Q: The target is preprotein translocase subunit SecB from Lentilactobacillus, possibly one domain of it.
Target sequence: MAKESAFKFSDPELLSLNFKKNEEFKKDKENKPEKIQIKATVEEFPGSRKKFYLSLQVIIDNDGPYIINLVMRSLFDTTDVTDSSQINNFLKVNAPALIFSYIRPFLAYLTSQSGNGTLHLPFYNFLDSDKQLNISHNTGSDPE
Starting binder: MSEEEKQKIISIIQESMGADGVNDVSEEEAREIMKEIEAEGPVTPLQLLMKLYRKLIKKYLGYN

A model of the two together, with the target as the first chain:
């Protein structure tokens, strides 16, 4: 279908990374739930209504071995999208999922270098309305 | 880049792709794409990982 080729995205850019060992971590804890907080921010690219920065913030601050706050961003280009009704859903679901999928191998590599075990992020379903996925425009711009 | 480091990259790729539902990425395929990336210019291990992942995600999930 032509619509699969209509969405383009840039190589993801790491905007910020706060990473440290959780000194309170105890390996005896089994079956611990991973608390992962995810926040997505969409911002129009200056001078275009067809290009959007999507930033995904991933926060891990639980009883696991690492405390992480990371933001990764890509530029999404919708210039060739013929059905504009698909753009909003793409930015709410597909784009965050894509960025999250890039964060996964990045964190795996980073943690593999730490000497404290490798963290593999689980699958995350961005279609689930019960998840607390906050998508908002960048607050640095007030014109809404 | 050492063989040990390349093997670590391949392991991470396979695990990460598996988490996205793609379980059929072979070591041979990953190595072929790594050669393509290295031929484009020098890369750090992290750059190689992320470029390899991008190519595989595009191929298996149909994104541009």
């Amino acid at each position: 279908m032509a619509k699969e080729s209509a969405f383009k995205f840039s190589d993801p850019e790491l905007l910020s990374l706060n990473f440290k060992k959780n000194e309170e971590f105890k390996k005896d804890k089994e079956n611990k739930p991973e608390k992962i907080q995810i926040k997505a921010t969409v911002e129009e690219f200056p001078g275009s209504r067809k290009k959007f920065y999507l930033s995904l913030q991933v926060i891990i601050d639980n009883d696991g071995p690492y405390i992480i706050n990371l933001v990764m961003r890509s530029l999404f280009d919708t210039t060739d999208v013929t059905d504009s009704s698909q753009i909003n859903n793409f930015l709410k679901v597909n784009a965050p999922a894509l960025i999250f999928s890039y964060i996964r191998p990045f964190l795996a590599y980073l943690t593999s270098q730490s000497g404290n075990g490798t963290l593999h992020l689980p699958f995350y379903n961005f279609l689930d309305s019960d998840k607390q996925l906050n998508i908002s425009h960048n607050t640095g711009s007030d014109p809404e | 880049m050492s063989e040990e480091e390349k093997q670590k990259i391949i392991s991470i790729i396979q695990e990460s792709m598996g988490a996205d539902g793609v379980n059929d990425v072979s070591e041979e395929e990953a190595r072929e794409i790594m050669k393509e990336i290295e031929a484009e210019g020098p890369v750090t291990p992290l750059q190689l990982l992320m470029k390899l992942y991008r190519k595989l995600i595009k191929k298996y999930l149909g994104y541009n």
All structures and outcomes here are computed, with each effect judged at the modelled interface, and none is measured. Start with p.Asp20Glu, in the binder's helix 1. Is this mutant predicted to be a stronger binder than the running best, here the starting design, or a weaker one?

A: A stronger binder, by prediction. Asp20 forms a salt bridge with the target's Arg104. Glu20 keeps it and also packs against the target's Ser101. The likely reason is the longer acidic side chain, which holds its charge pairing while reaching a second residue. Glu20 is carried forward.

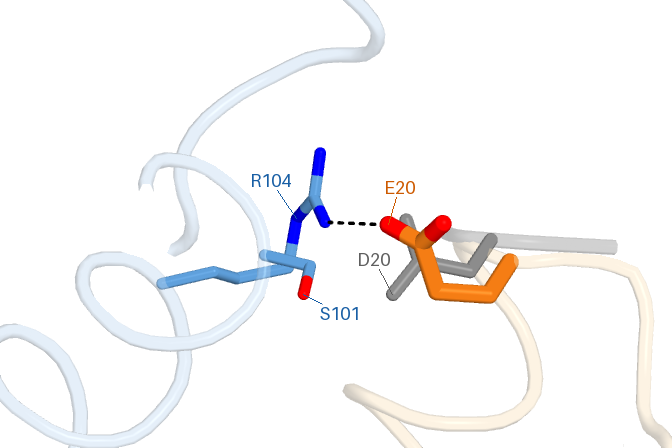
Close-up of p.Asp20Glu, with the old side chain in gray, the new one in orange and the target's Ser101 and Arg104 in blue. Dashes in these pictures mark polar contacts in a single prediction; the description keeps to bonds found in a majority of the models.

Q: Next is a double mutant, p.Glu20His with p.Leu49Met in helix 3. Is it predicted to be affinity-enhancing, affinity-reducing or neutral?

A: Strongly affinity-reducing, by prediction. His20 loses the salt bridge with the target's Arg104 and keeps only a marginal contact with Ser101. Met49 touches the same target residues as Leu49 did, Pro105 and Tyr109. The lost acidic charge may explain the drop, though the pair was tried only together. Neither replacement is kept.

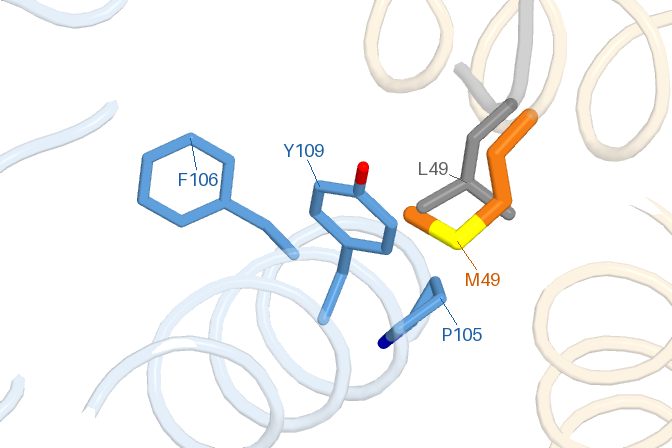
Close-up of p.Leu49Met, with the target's Pro105, Phe106 and Tyr109.

Q: Take p.Lys8Tyr in helix 1 together with p.Leu46Val in helix 3. Compared with the running best, is binding predicted to improve?

A: No, it is predicted to decline sharply. Lys8 sits at the edge, in marginal contact with the target's Tyr109, Ser112 and Gln113, whereas Tyr8 packs on Ser112. Val46 still meets Phe106 and Tyr109, as Leu46 did. Nothing in these contacts accounts for so large a loss, and the two replacements can't be separated. The running best stands.

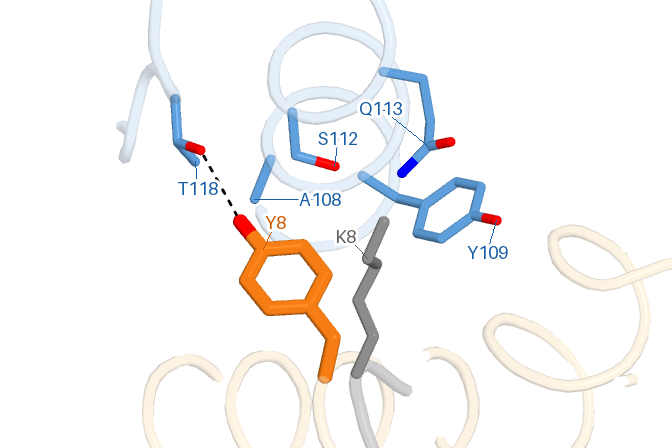
Close-up of p.Lys8Tyr, with the target's Ala108, Tyr109, Ser112, Gln113 and Thr118.

Q: Now p.Leu46Ile and p.Arg54Val, both in helix 3. Do they make this a better binder?

A: No, a worse one, by prediction. Ile46 keeps Leu46's contacts with the target's Phe106 and Tyr109. Arg54 has more to lose: a salt bridge with Asp11 and side-chain hydrogen bonds to the backbone of Phe9 and Ser10. Val54 has none of these and packs on Pro12 and Tyr102 instead. An uncharged side chain can't pair with Asp11, which may be the cost, but the replacements came together. Both are dropped.

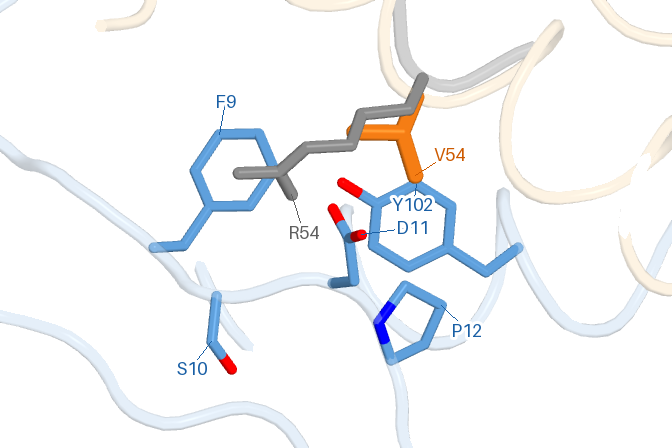
Close-up of p.Arg54Val, with the target's Phe9, Ser10, Asp11, Pro12 and Tyr102.

Q: Return to helix 1 for p.Glu20Pro alone. Is it predicted to be a stronger binder than the running best, or a weaker one?

A: A much weaker one, by prediction. Glu20 pairs with the target's Arg104 and packs on Ser101, but the model can't place Pro20 reliably. Proline carries no charge and tends to disrupt helices, so it probably suits this position badly. Glu20 stays.

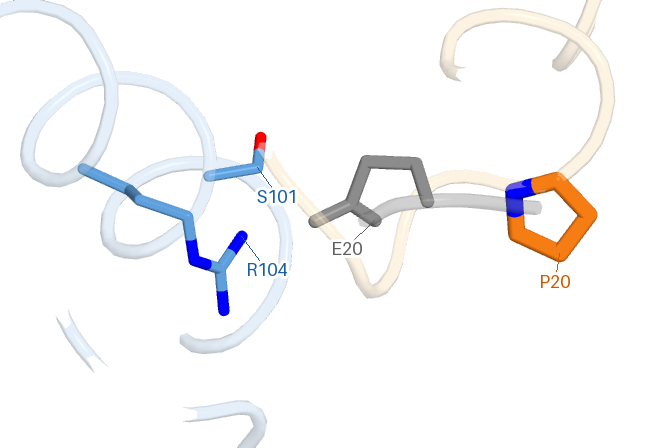
Close-up of p.Glu20Pro, with the target's Ser101 and Arg104.

Q: How would you classify p.Tyr53Arg, in helix 3: affinity-enhancing, affinity-reducing or neutral?

A: Neutral, by prediction. Tyr53 packs on the target's Ser101, Tyr102 and Pro105 and hydrogen-bonds to Ser101, including its backbone. Arg53 reproduces all of this. Arginine is also long and polar, which may be why it can stand in for tyrosine here. With no predicted gain, Tyr53 stays.

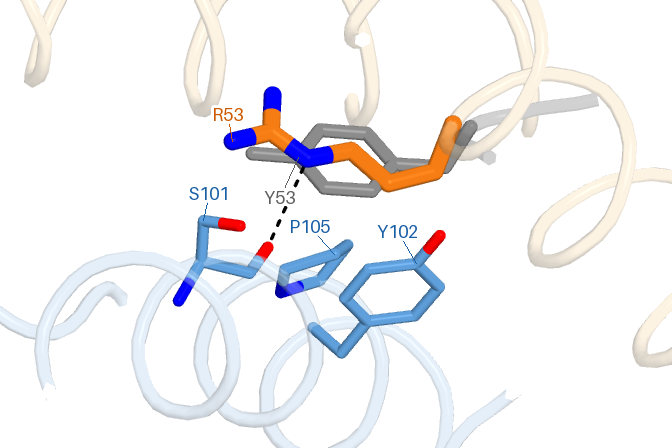
Close-up of p.Tyr53Arg, with the target's Ser101, Tyr102 and Pro105.

Q: Consider p.Ile12Phe in helix 1 with p.Ile57Tyr in helix 3. Is binding predicted to improve on the running best?

A: No, a large decline is predicted. Ile12 packs on the target's Pro105, Ala108 and Tyr109, while Ile57 only grazes Leu98, Ser101 and Tyr102. Neither new aromatic side chain gets a dependable position in the model. Both are bulkier than isoleucine, so crowding is a plausible cause, but which one does the harm is unknown. The running best is unchanged.

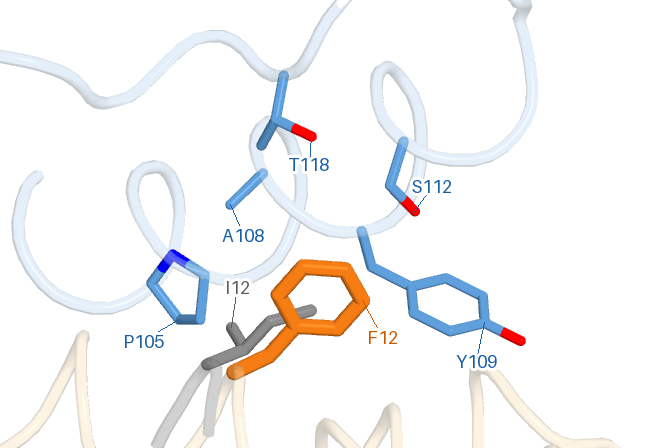
Close-up of p.Ile12Phe, with the target's Pro105, Ala108, Tyr109, Ser112 and Thr118.

Q: In helix 3, try p.Leu46Arg with p.Tyr53Phe. Does this pair make a better binder?

A: Yes, a better one, by prediction. Arg46 keeps the contact with the target's Phe106 but gives up Tyr109. Phe53 still packs on Ser101, Tyr102 and Pro105 without Tyr53's hydrogen bonds to Ser101. On paper contacts are lost, so they don't explain the gain, and credit can't be divided. Arg46 and Phe53 are both carried forward.

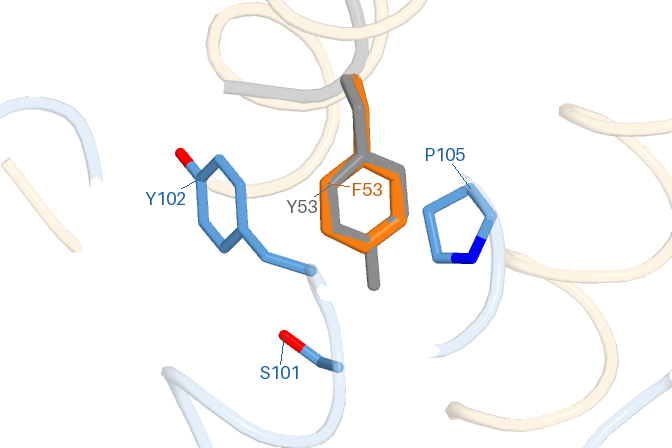
Close-up of p.Tyr53Phe, with the target's Ser101, Tyr102 and Pro105.

Q: Then p.Glu20Phe in helix 1 with p.Leu49Gln in helix 3. Is this mutant predicted to be a stronger binder than the running best, or a weaker one?

A: A far weaker one, by prediction. Glu20's salt bridge with the target's Arg104 is gone, as is Leu49's packing on Pro105 and Tyr109, and neither new side chain is placed with confidence. One replacement removes a charge and the other puts a polar group where a greasy one sat. Either could hurt, and the pair doesn't say which. Both are rejected.

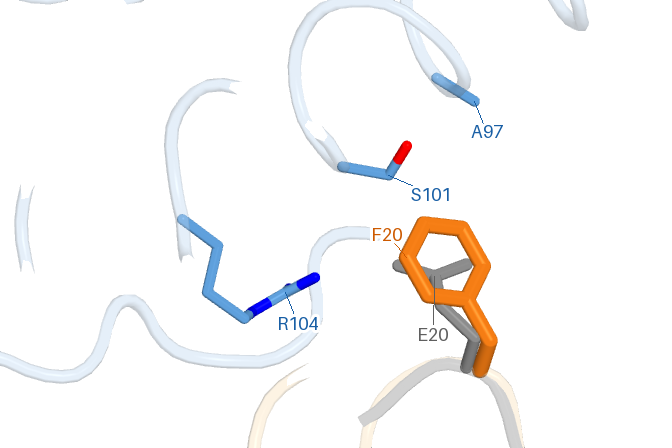
Close-up of p.Glu20Phe, laid onto the earlier design's pose, with the target's Ala97, Ser101 and Arg104.

Q: What about p.Met50Arg, in helix 3: affinity-enhancing, affinity-reducing or neutral?

A: Strongly affinity-reducing, by prediction. Met50 packs on the target's Tyr102 and Phe106. Arg50 leaves both and forms a salt bridge with Asp11 instead. The new charge pairing apparently doesn't repay the lost contact with two aromatic residues. Met50 stays.

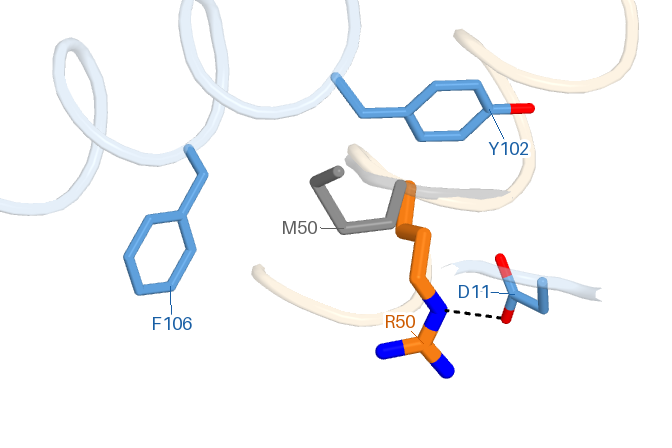
Close-up of p.Met50Arg, with the target's Asp11, Tyr102 and Phe106.

Q: Back to position 12, with p.Ile12Asn in helix 1 and p.Ile57Tyr in helix 3. Is binding predicted to improve?

A: No, it is predicted to fall steeply. Ile12's packing on the target's Pro105, Ala108 and Tyr109 disappears, and neither Asn12 nor Tyr57 is confidently placed. Polar asparagine is a poor match for that largely nonpolar contact, but Tyr57 may share the blame. The running best holds.

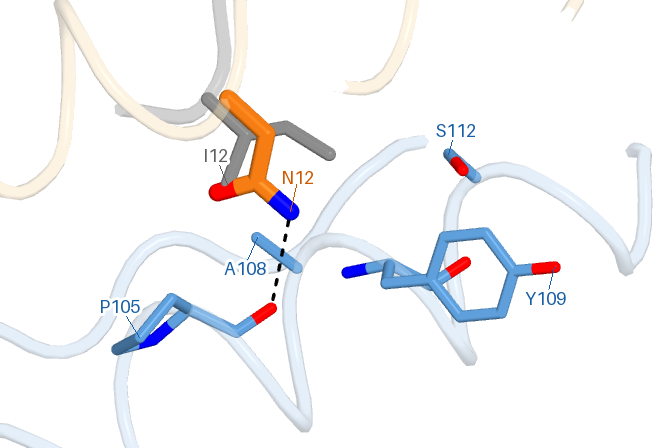
Close-up of p.Ile12Asn, with the target's Pro105, Ala108, Tyr109 and Ser112.

Q: Now p.Ile9Ser in helix 1 with p.Lys59Ile in helix 3. Do they make a better binder?

A: No, a much worse one, by prediction. Ile9 has only a slight contact with the target's Tyr109, and Ser9 has none that lasts. Position 59 doesn't touch the target reliably before or after. Such small changes don't explain the size of the drop. Neither replacement is kept.

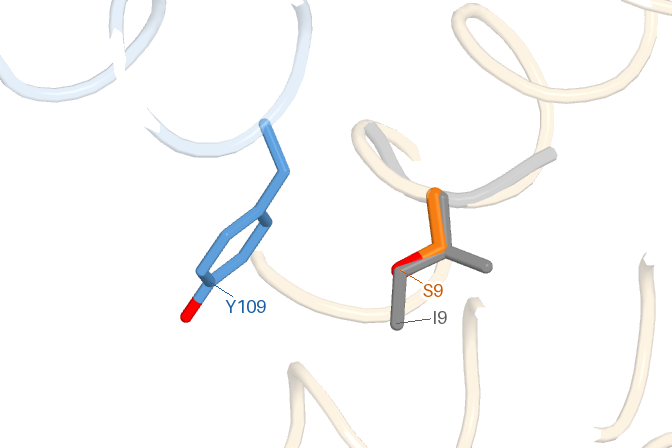
Close-up of p.Ile9Ser, with the target's Tyr109.

Q: A small one in helix 1: p.Ser16Ala. Is it predicted to be a stronger binder than the running best, or a weaker one?

A: A much weaker one, by prediction. Ser16 packs on the target's Pro105, and so does Ala16. The replacement removes only a hydroxyl group, and the listed contacts give no reason for so large an effect. Ser16 stays.

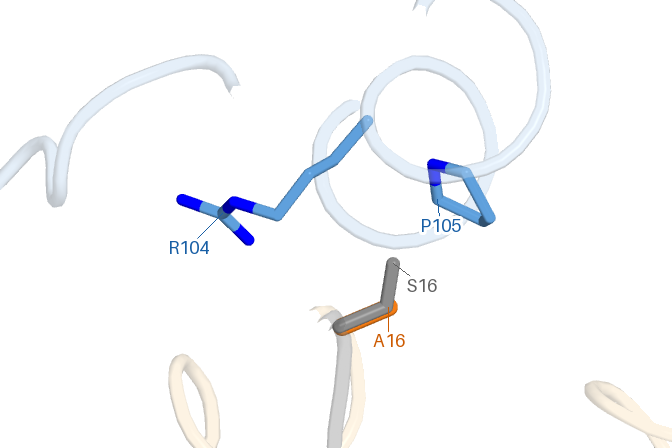
Close-up of p.Ser16Ala, with the target's Arg104 and Pro105.

Q: In helix 3, p.Arg46Met comes with p.Leu49Val. Affinity-enhancing, affinity-reducing or neutral?

A: Affinity-enhancing, by prediction. Arg46 reaches only the target's Phe106, while Met46 packs on Phe106, Tyr109 and Leu110. Val49 keeps Leu49's contacts with Pro105 and Tyr109. An uncharged, flexible side chain at 46 probably suits these neighbors, though the pair shares the credit. Met46 and Val49 are carried forward.

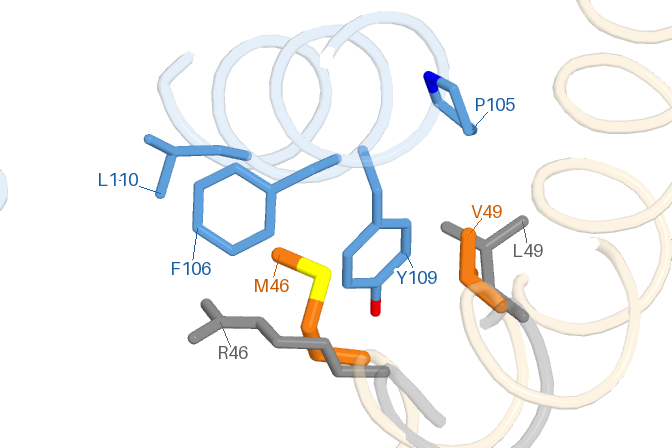
Close-up of p.Arg46Met and p.Leu49Val, with the target's Pro105, Phe106, Tyr109 and Leu110.

Q: Position 57 again, this time p.Ile57Met alone. Is binding predicted to improve?

A: Yes, it is predicted to improve. Ile57 just grazes the target's Leu98; Met57 makes similarly light contact with Leu98, Ser101 and Tyr102. Methionine's longer, flexible chain may help it reach them. The binder's Arg54 also gains a hydrogen bond to the backbone of Ser10. Met57 joins the running best.

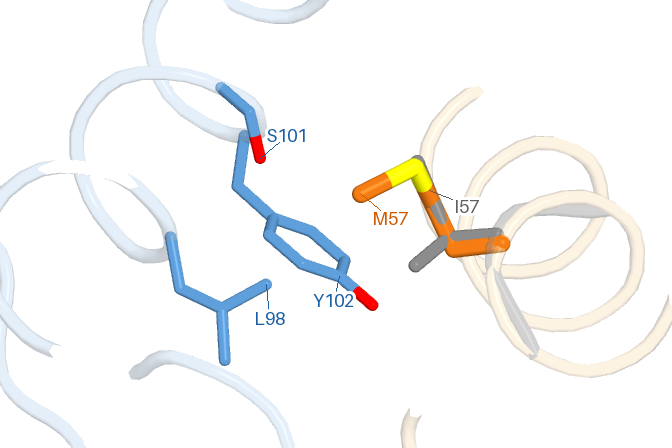
Close-up of p.Ile57Met, with the target's Leu98, Ser101 and Tyr102.

Q: Does p.Arg54Ile, in helix 3, make this binder a better one?

A: No, a worse one, by prediction. Arg54 has its salt bridge with the target's Asp11 and hydrogen bonds to the backbone of Phe9 and Ser10. Ile54 packs on Asp11, Pro12 and Tyr102 but can't replace the charge, which probably accounts for the loss. Arg54 stays.

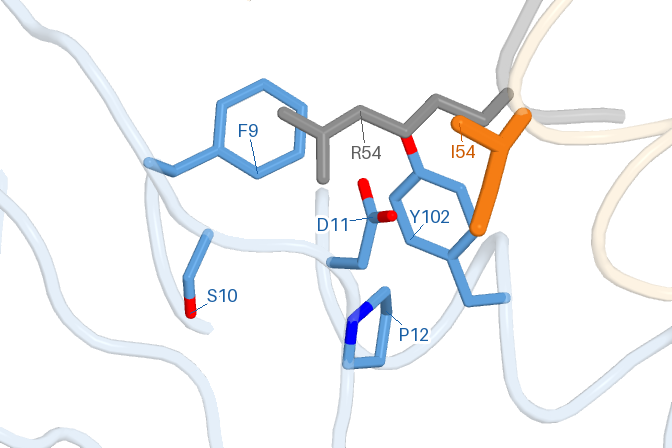
Close-up of p.Arg54Ile, with the target's Phe9, Ser10, Asp11, Pro12 and Tyr102.

Q: In helix 1, p.Glu5Gln. Is it predicted to be a stronger binder than the running best, or a weaker one?

A: Neither; the two are predicted to bind about equally. Glu5 packs on the target's Tyr109 and hydrogen-bonds to it, and Gln5 does both. The negative charge seems unimportant here. Glu5 is retained.

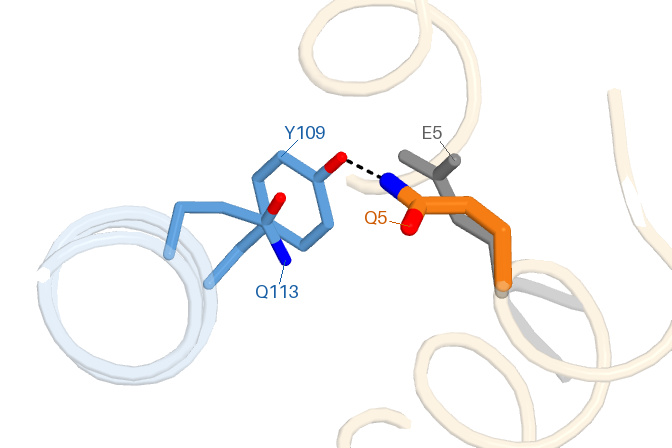
Close-up of p.Glu5Gln, with the target's Tyr109 and Gln113.

Q: Finally, p.Glu20Thr in helix 1 with p.Pro45Lys in helix 3. Affinity-enhancing, affinity-reducing or neutral?

A: Strongly affinity-reducing, by prediction. Thr20 loses the salt bridge and barely meets the target's Arg104, while Lys45 reduces Pro45's packing on Tyr109 to a graze. Losing the acidic group probably matters, but the shares can't be separated. Neither is kept.

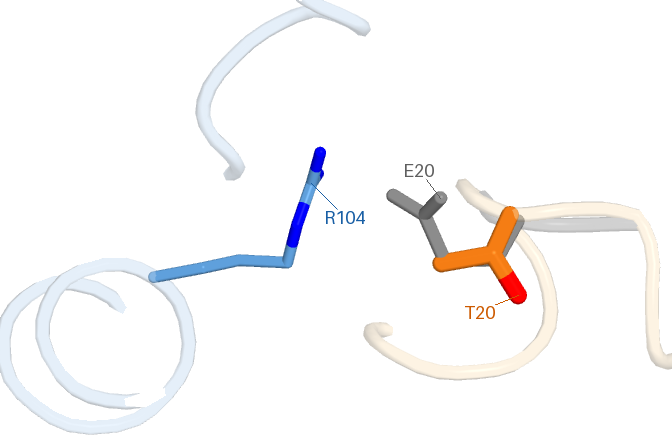
Close-up of p.Glu20Thr, with the old binder laid onto the new pose and the target's Arg104.

Q: Which design is the overall best?

A: The one carrying Glu20, Met46, Val49, Phe53 and Met57, predicted to bind far better than the start.
Best design: MSEEEKQKIISIIQESMGAEGVNDVSEEEAREIMKEIEAEGPVTPMQLVMKLFRKLMKKYLGYN

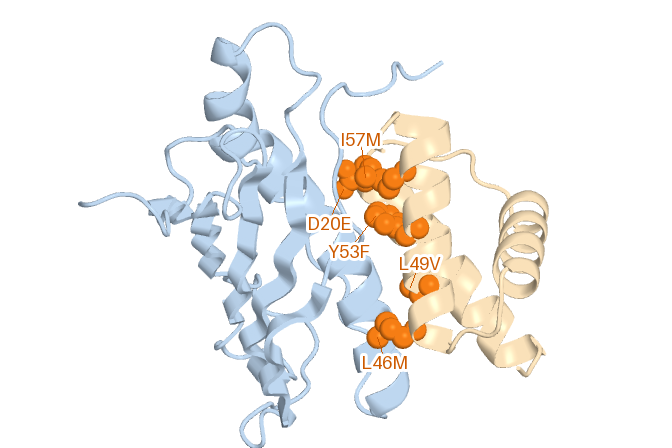
The whole complex, target pale blue and binder pale orange, with side chains that differ from the start as orange spheres.

Q: What does this target want from a binder?

A: The predictions favor two charged anchors. Position 20 wants an acidic side chain facing the target's Arg104, with glutamate ahead of aspartate; every uncharged or histidine substitute came out far worse, though only proline was tested alone. Position 54 wants arginine, for Asp11 and the nearby backbone.

Between them, helix 3 needs nonpolar packing. Met50 should stay on Tyr102 and Phe106, since a charge there is costly. Position 53 is more tolerant: arginine matches tyrosine, and phenylalanine appears in an improved pair. Methionine at 46 and valine at 49 look favorable together, while methionine at 57 helps by itself.

In helix 1, keep Ile12 against Pro105, Ala108 and Tyr109, with the caution that its substitutes were tested only alongside Tyr57. Keep Ser16 too, although its contacts don't show why. Position 5 accepts glutamate or glutamine. Above all, avoid giving up the charge at 20 or 54, or the nonpolar contact at 50.